Scientist: The target is the anti-sigma factor antagonist from Bacillales: MNIQVEEIGGVTIIPLEGRLDGNNAGVAEGVFLGLFAEGKGTFVFDFSELQYISSAGLRVVLVAAKKLRASKGRMICANLAEQVYDVFEMSGFTSILEIAGTKEEALAKLQAGA

The starting antibody Fv, numbered sequentially along each chain, is: VH: QVQLQESGPGLVKPSETLSLTCTVSGFSVSIYALHWVRQAPGKGLEWLGVILSLESTYYNTPFTSRLTISVDTSKNQFSLKLSSVTAADTAVYYCARYYSRYFEHWGQGTLVTVSS VL: EIVLTQSPDFQSVTPKEKVTITCRASQSVSSYLHWYQQKPDQSPKLLIKHASTLESGIPSRFSGSGSGTDFTLTINSLEAEDAATYYCQQTVYFLFTFGQGTKLEIK

Backbone model:
Amino acid sequence: MNIQVEEIGGVTIIPLEGRLDGNNAGVAEGVFLGLFAEGKGTFVFDFSELQYISSAGLRVVLVAAKKLRASKGRMICANLAEQVYDVFEMSGFTSILEIAGTKEEALAKLQAGA
Amino acid sequence: QVQLQESGPGLVKPSETLSLTCTVSGFSVSIYALHWVRQAPGKGLEWLGVILSLESTYYNTPFTSRLTISVDTSKNQFSLKLSSVTAADTAVYYCARYYSRYFEHWGQGTLVTVSS
Amino acid sequence: EIVLTQSPDFQSVTPKEKVTITCRASQSVSSYLHWYQQKPDQSPKLLIKHASTLESGIPSRFSGSGSGTDFTLTINSLEAEDAATYYCQQTVYFLFTFGQGTKLEIK
Repeated sequence: MNIQVEEIGGVTIIPLEGRLDGNNAGVAEGVFLGLFAEGKGTFVFDFSELQYISSAGLRVVLVAAKKLRASKGRMICANLAEQVYDVFEMSGFTSILEIAGTKEEALAKLQAGA
Repeated sequence: QVQLQESGPGLVKPSETLSLTCTVSGFSVSIYALHWVRQAPGKGLEWLGVILSLESTYYNTPFTSRLTISVDTSKNQFSLKLSSVTAADTAVYYCARYYSRYFEHWGQGTLVTVSS
Repeated sequence: EIVLTQSPDFQSVTPKEKVTITCRASQSVSSYLHWYQQKPDQSPKLLIKHASTLESGIPSRFSGSGSGTDFTLTINSLEAEDAATYYCQQTVYFLFTFGQGTKLEIK
């Protein structure tokens, strides 16, 4: 998995693509933890190209959510495909995470709230 | 068919721990998250917390030091423990399943009275 | 925390009247606002989901409207069995919150 991080207006965007599973969850986690260690505190996880997520992938999202909550940072998950959204709902992630329909909506919420 | 049923002692002494079980059928506790909500007599509904399918928990702010929500997959059960109770914890306690951004299934509720 | 404020707190109503209950959110909840009916000694019962979608098995005299911060539950021709307490709930954010409730009684 090749993750091309973007920075827009103080918001760090992590695009996810293909499958987020046990084979690549460590890479995605490492990218997030590196950015978090640099002091980034406002994130968008862009799911526009992601078709599948496993329990290992869900744990990466959970690690990010817990760390940002503890540091009073913020994250929004954007562009979830229907099948990924259903997994989030069953797992309870929609009860603890901000979800936006599009990356543009997520950015507007994060920049307006700043 | 989804069913939830709360159970536990109806009376708990002050300073002790309130302990409840939510027995579920029609869904797997390893896949779905579960929420707890309570209602003091004559008062409104208060959300207590959630346990996610990965067993991570999140609690409403006033309860973070006293509340423990857990799951027993072998019994298909969720549990709630609330320590150091006072009369203010007297309430009907509900377990509820969340899906599609609302609570689609509620248990019948169980009244717990905190009294000497 | 998103505060939901219902109005009125209480209303004494006559059967066949149209009843309107409002819920105002302290910040936008989009359409993630739901209405529950609770009769004495019963668990809450879902009436309206996602602001305006009627739950299966609920009489068509109930309807919901609104988005963002301002929401309305309407009972177009009140029946005696509609005497209950009504709650709005938001689920857009962690720390789910309920409105304080609106109690309807029959005159």

Colleague: All the structures and binding effects we discuss are computed, not measured.

Scientist: What does VL F94D do?

Colleague: Predicted binding is reduced. In CDR-L3, Phe94 rests against target Arg69 and Ile96. Aspartate might seem a good partner for the arginine, but a charge may be unwelcome beside the isoleucine. There is no reliable pose to check that against.

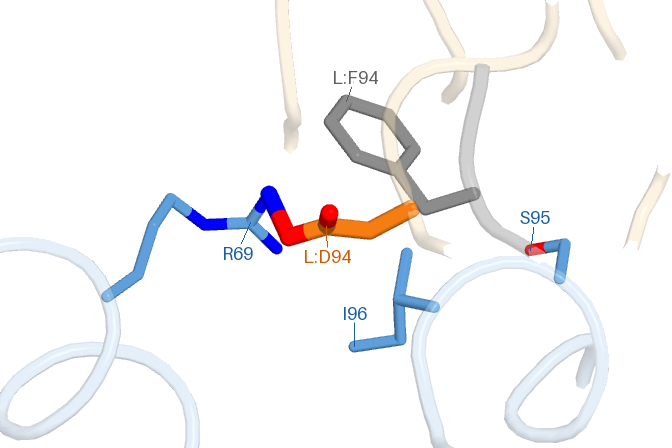
VL F94D near target Arg69, Ser95 and Ile96, with the old side chain gray, the new one orange and target residues blue. In every panel, a dashed line is a polar contact in that particular model; the discussion ignores those that don't recur across predictions.

Scientist: And VH R101Q, in CDR-H3?

Colleague: It is predicted to impair binding. VH Arg101 hydrogen-bonds to target Tyr85 and, through its own backbone, to target Glu89. Glutamine is shorter and neutral, so reach or charge may matter, though its placement is uncertain.

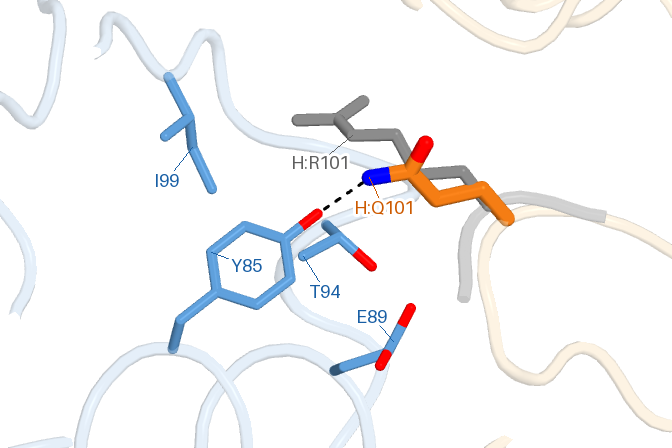
VH R101Q with target Tyr85, Glu89 and Thr94.

Scientist: What about VH R101K?

Colleague: Predicted binding is reduced here too, with no dependable pose. Lysine keeps the positive charge, which suggests that arginine's flat guanidinium group, with its several hydrogen-bond donors, offers something more.

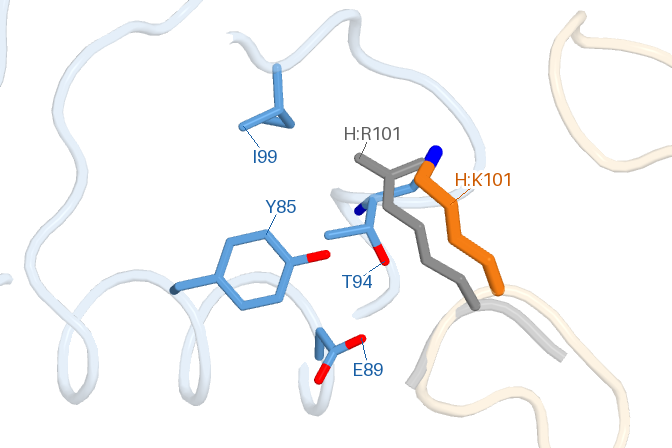
VH R101K beside target Tyr85, Glu89 and Thr94.

Scientist: How does VH R101I fare?

Colleague: Predicted binding is sharply reduced. The complex cannot be placed with confidence, but isoleucine's short, branched side chain has neither charge nor hydrogen-bonding groups, which may explain the larger loss.

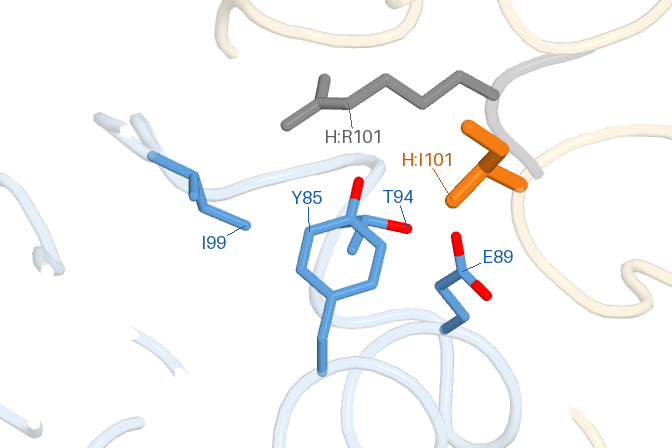
VH R101I with target Tyr85, Glu89 and Ile99.

Scientist: What happens with VL F94V?

Colleague: Predicted binding is greatly improved, and this variant becomes the template, the design that further swaps build on. Where the ring lay against target Arg69 and Ile96, VL Val94 makes a backbone-to-backbone hydrogen bond with target Ser95. A compact hydrophobic residue may let the loop settle better. VH Tyr98 and Tyr99 also gain contact with target Gly92 and Asp86 respectively, and VH Ser100 bonds to target Glu89 through its side chain instead of its backbone.

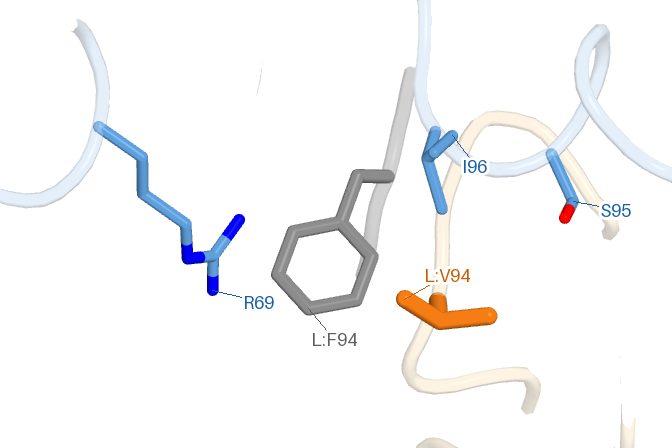
VL F94V among target Arg69, Ser95 and Ile96.

Scientist: On that template, what does VH Y98E do?

Colleague: It is predicted to impair binding severely. This CDR-H3 tyrosine lies against target Gly92 and Ser95, hydrogen-bonding to target Thr94 and the Ser95 backbone. Glutamate yields no trustworthy pose; plausibly, a charge is costly to bury against this uncharged stretch.

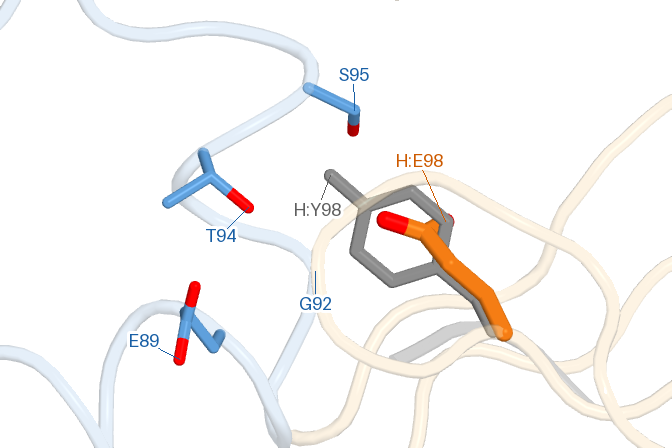
VH Y98E, laid onto the template's pose, with target Glu89, Gly92, Thr94 and Ser95.

Scientist: And VH Y32D, in CDR-H1?

Colleague: Predicted binding is greatly reduced. VH Tyr32 packs against target Met90, whereas aspartate makes a backbone hydrogen bond to it, and neighboring VH Ala33 loses its own. The bond from VH Tyr99 to target Asp86 also disappears. The nonpolar methionine probably prefers the cover of a ring to a small charged group.

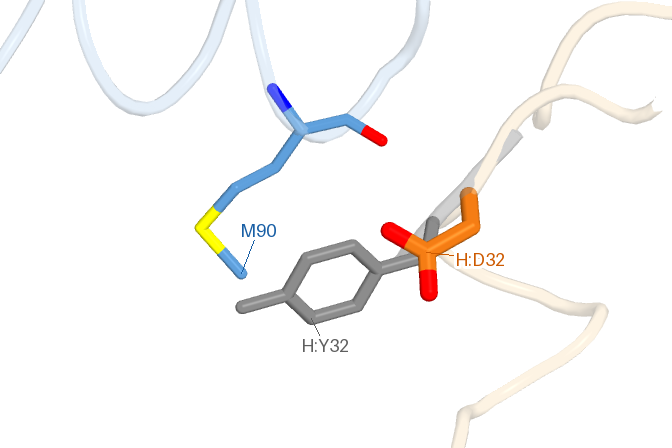
VH Y32D next to target Met90.

Scientist: What comes of VH Y99F, in CDR-H3?

Colleague: The swap is predicted to impair binding. VH Tyr99 touches target Asp86, Glu89 and Met90, hydrogen-bonding to the aspartate. Phenylalanine keeps the latter two contacts but loses the aspartate, pointing to a role for the hydroxyl.

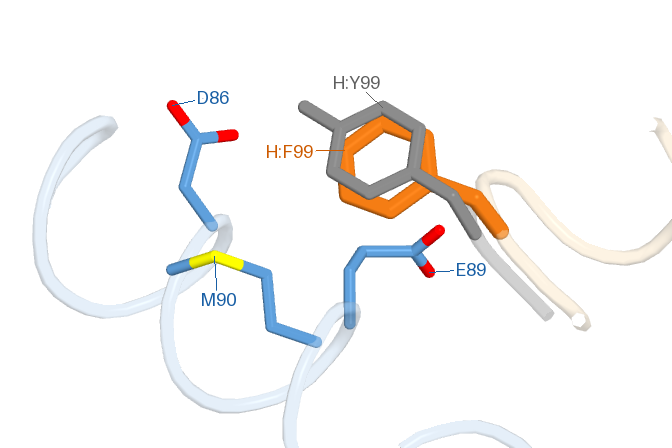
VH Y99F with target Asp86, Glu89 and Met90.

Scientist: And VH Y99Q?

Colleague: Again, predicted binding is reduced. Glutamine only grazes target Glu89 and gives up target Asp86 and Met90. Polarity alone seems insufficient: tyrosine's ring both provides a packing surface and holds its hydroxyl out toward a partner.

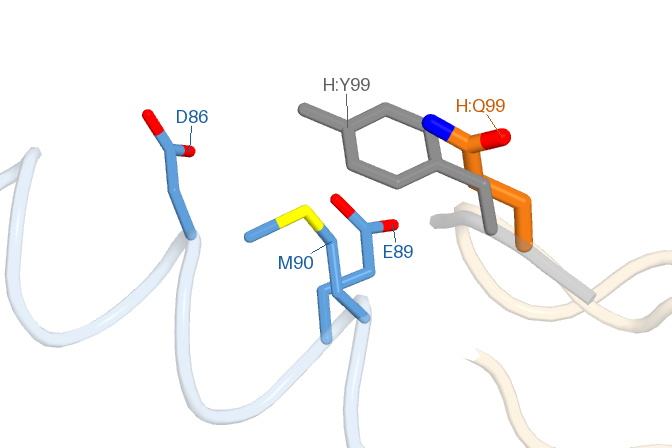
VH Y99Q beside target Asp86, Glu89 and Met90.

Scientist: How does the round with VL V94A go?

Colleague: Predicted binding is strongly reduced, although the backbone bond to target Ser95 survives. Contacts shift elsewhere, with VH Leu54 leaving target Leu62 and VH Tyr99 losing its bond to target Asp86. Valine's extra bulk may help seat the whole Fv.

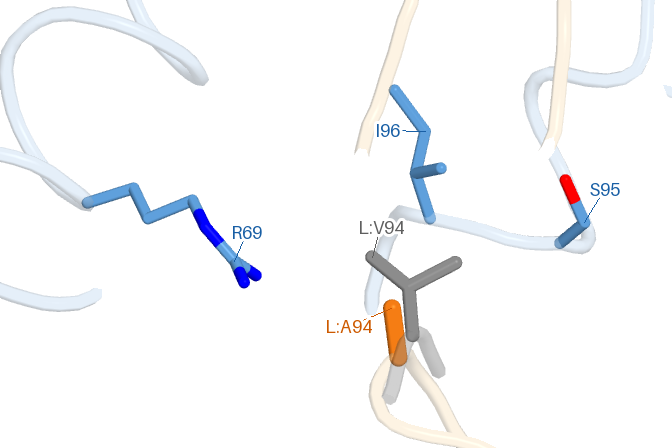
VL V94A with target Arg69, Ser95 and Ile96, the old binder laid onto the new pose.

Scientist: What does VH R101Y give?

Colleague: It is predicted to impair binding. In the current template, VH Arg101 lies against target Thr94 and hydrogen-bonds to its backbone. Tyrosine retains the contact without the bond, and VH Tyr99 loses hold of target Asp86. Bulk apparently cannot replace arginine's hydrogen bonding.

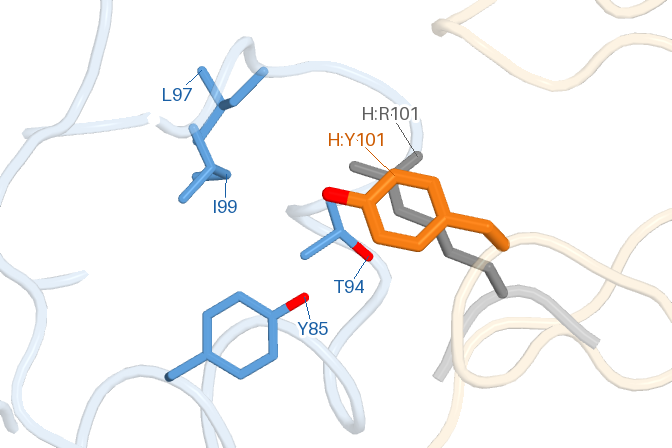
VH R101Y near target Tyr85, Thr94, Leu97 and Ile99.

Scientist: What about VL V94Q?

Colleague: Predicted binding is greatly reduced. Glutamine trades the backbone bond with target Ser95 for packing and hydrogen bonds with target Arg69 and Ile96. Those local contacts look attractive and do not explain the loss. The cost may lie in CDR-H3, where VH Tyr98 and Tyr99 part from target Gly92 and Asp86.

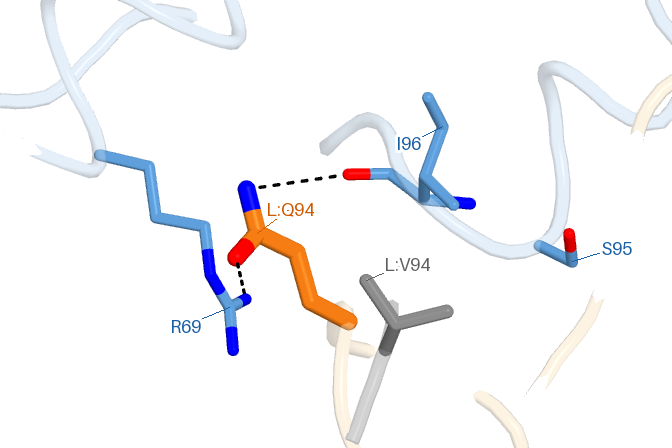
VL V94Q with target Arg69, Ser95 and Ile96, the old binder superimposed on the new pose.

Scientist: And VH Y98L?

Colleague: This swap is predicted to improve binding, and it joins the template. Leucine merely brushes target Ser95, giving up tyrosine's hydrogen bonds and its contact with target Gly92, while VH Ser100 returns to a backbone bond with target Glu89. The contacts offer no clear reason for the gain. Perhaps a smaller, nonpolar residue is easier to accommodate than tyrosine or glutamate.

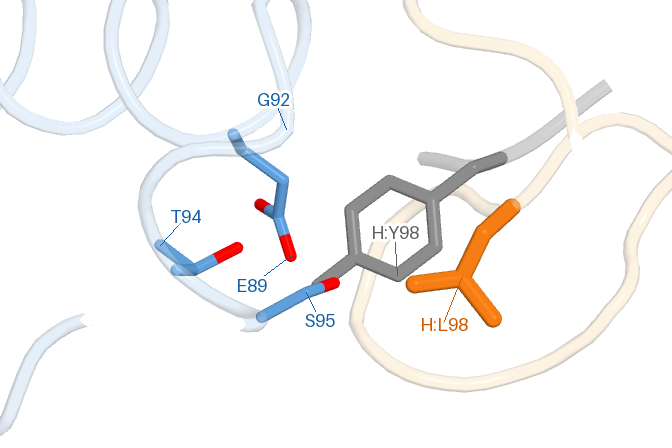
VH Y98L with target Glu89, Gly92, Thr94 and Ser95.

Scientist: What does VH S56E do in CDR-H2?

Colleague: Predicted binding is improved, so the template takes this swap too. Serine touches target Leu62 and hydrogen-bonds to target Lys66. Glutamate lies against both helical residues and forms a salt bridge with the lysine. Its longer reach and complementary charge probably account for the gain.

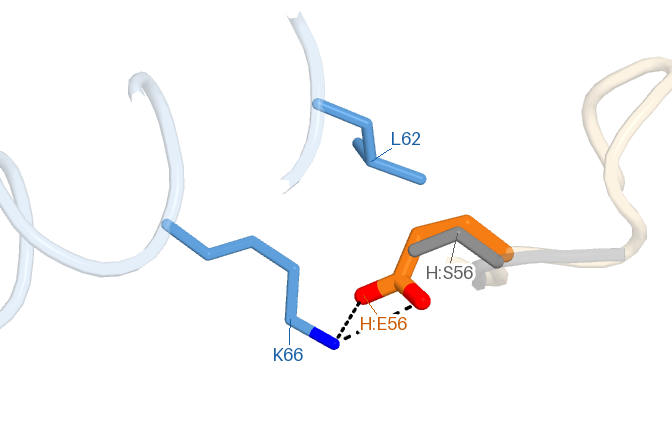
VH S56E beside target Leu62 and Lys66.

Scientist: And nearby, VH Y58Q?

Colleague: It is predicted to impair binding heavily, so the template stands. VH Tyr58 sits against target Ile96, while glutamine makes only glancing contact with that residue and target Arg69. VL Tyr93 also loses touch with target Leu97. This hydrophobic patch likely needs the ring's broad face.

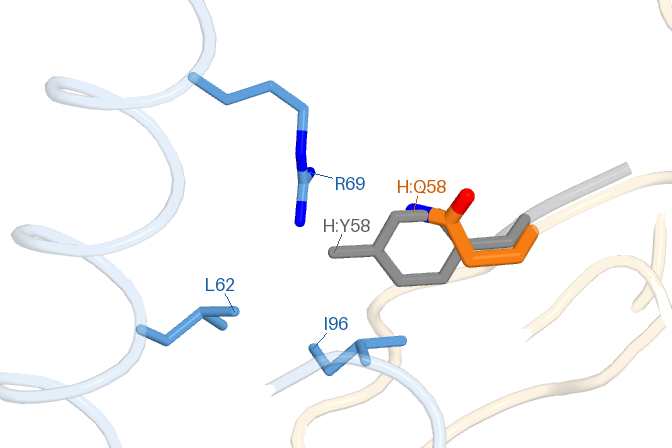
VH Y58Q with target Leu62, Arg69 and Ile96.

Scientist: Which design ranks highest overall?

Colleague: The one combining VL F94V with VH S56E/Y98L. Its predicted binding is greatly improved over the start, and its interface is modelled with confidence. Its sequence is: VH: QVQLQESGPGLVKPSETLSLTCTVSGFSVSIYALHWVRQAPGKGLEWLGVILSLEETYYNTPFTSRLTISVDTSKNQFSLKLSSVTAADTAVYYCARLYSRYFEHWGQGTLVTVSS VL: EIVLTQSPDFQSVTPKEKVTITCRASQSVSSYLHWYQQKPDQSPKLLIKHASTLESGIPSRFSGSGSGTDFTLTINSLEAEDAATYYCQQTVYVLFTFGQGTKLEIK

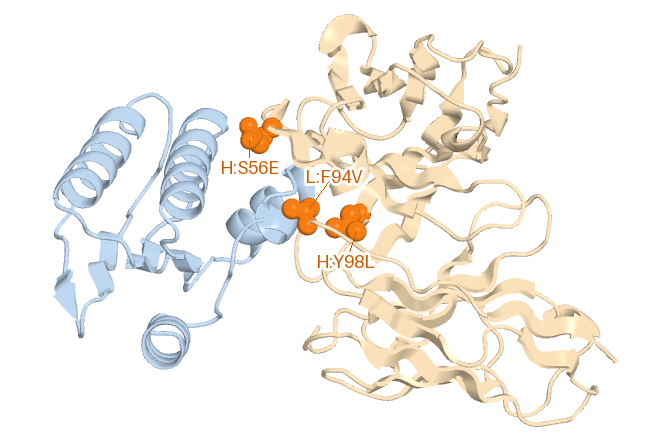
The whole final complex, with the target pale blue, the binder pale orange, and the VL F94V and VH S56E/Y98L side chains as orange spheres.

Scientist: So what does this target want from a binder?

Colleague: The predictions favor nonpolar cover for its hydrophobic surface: VH Ile31 and Tyr32 on target Met90, VH Leu52 and Leu54 around target Phe93, and VH Tyr58 on target Ile96. VL Tyr93 and Phe96 add packing at target Ser95. Backbone hydrogen bonds join VH Ala33, VH Ser53 and VL Val94 to target Met90, Ser91 and Ser95 respectively.

Among the side chains compared, they favor compact valine at VL 94, nonpolar leucine at VH 98, glutamate at VH 56 facing target Lys66, and arginine at VH 101 reaching the target's Thr94 backbone. Tyrosine is preferred at VH 99, although it is not among the final model's main contacts.

They argue against acidic residues at VH 32, VH 98 or VL 94, glutamine in place of the tyrosines at VH 58 or 99, and either shrinking or enlarging VL Val94. An added charge is favored where it meets a clear partner and preserves the packing around it.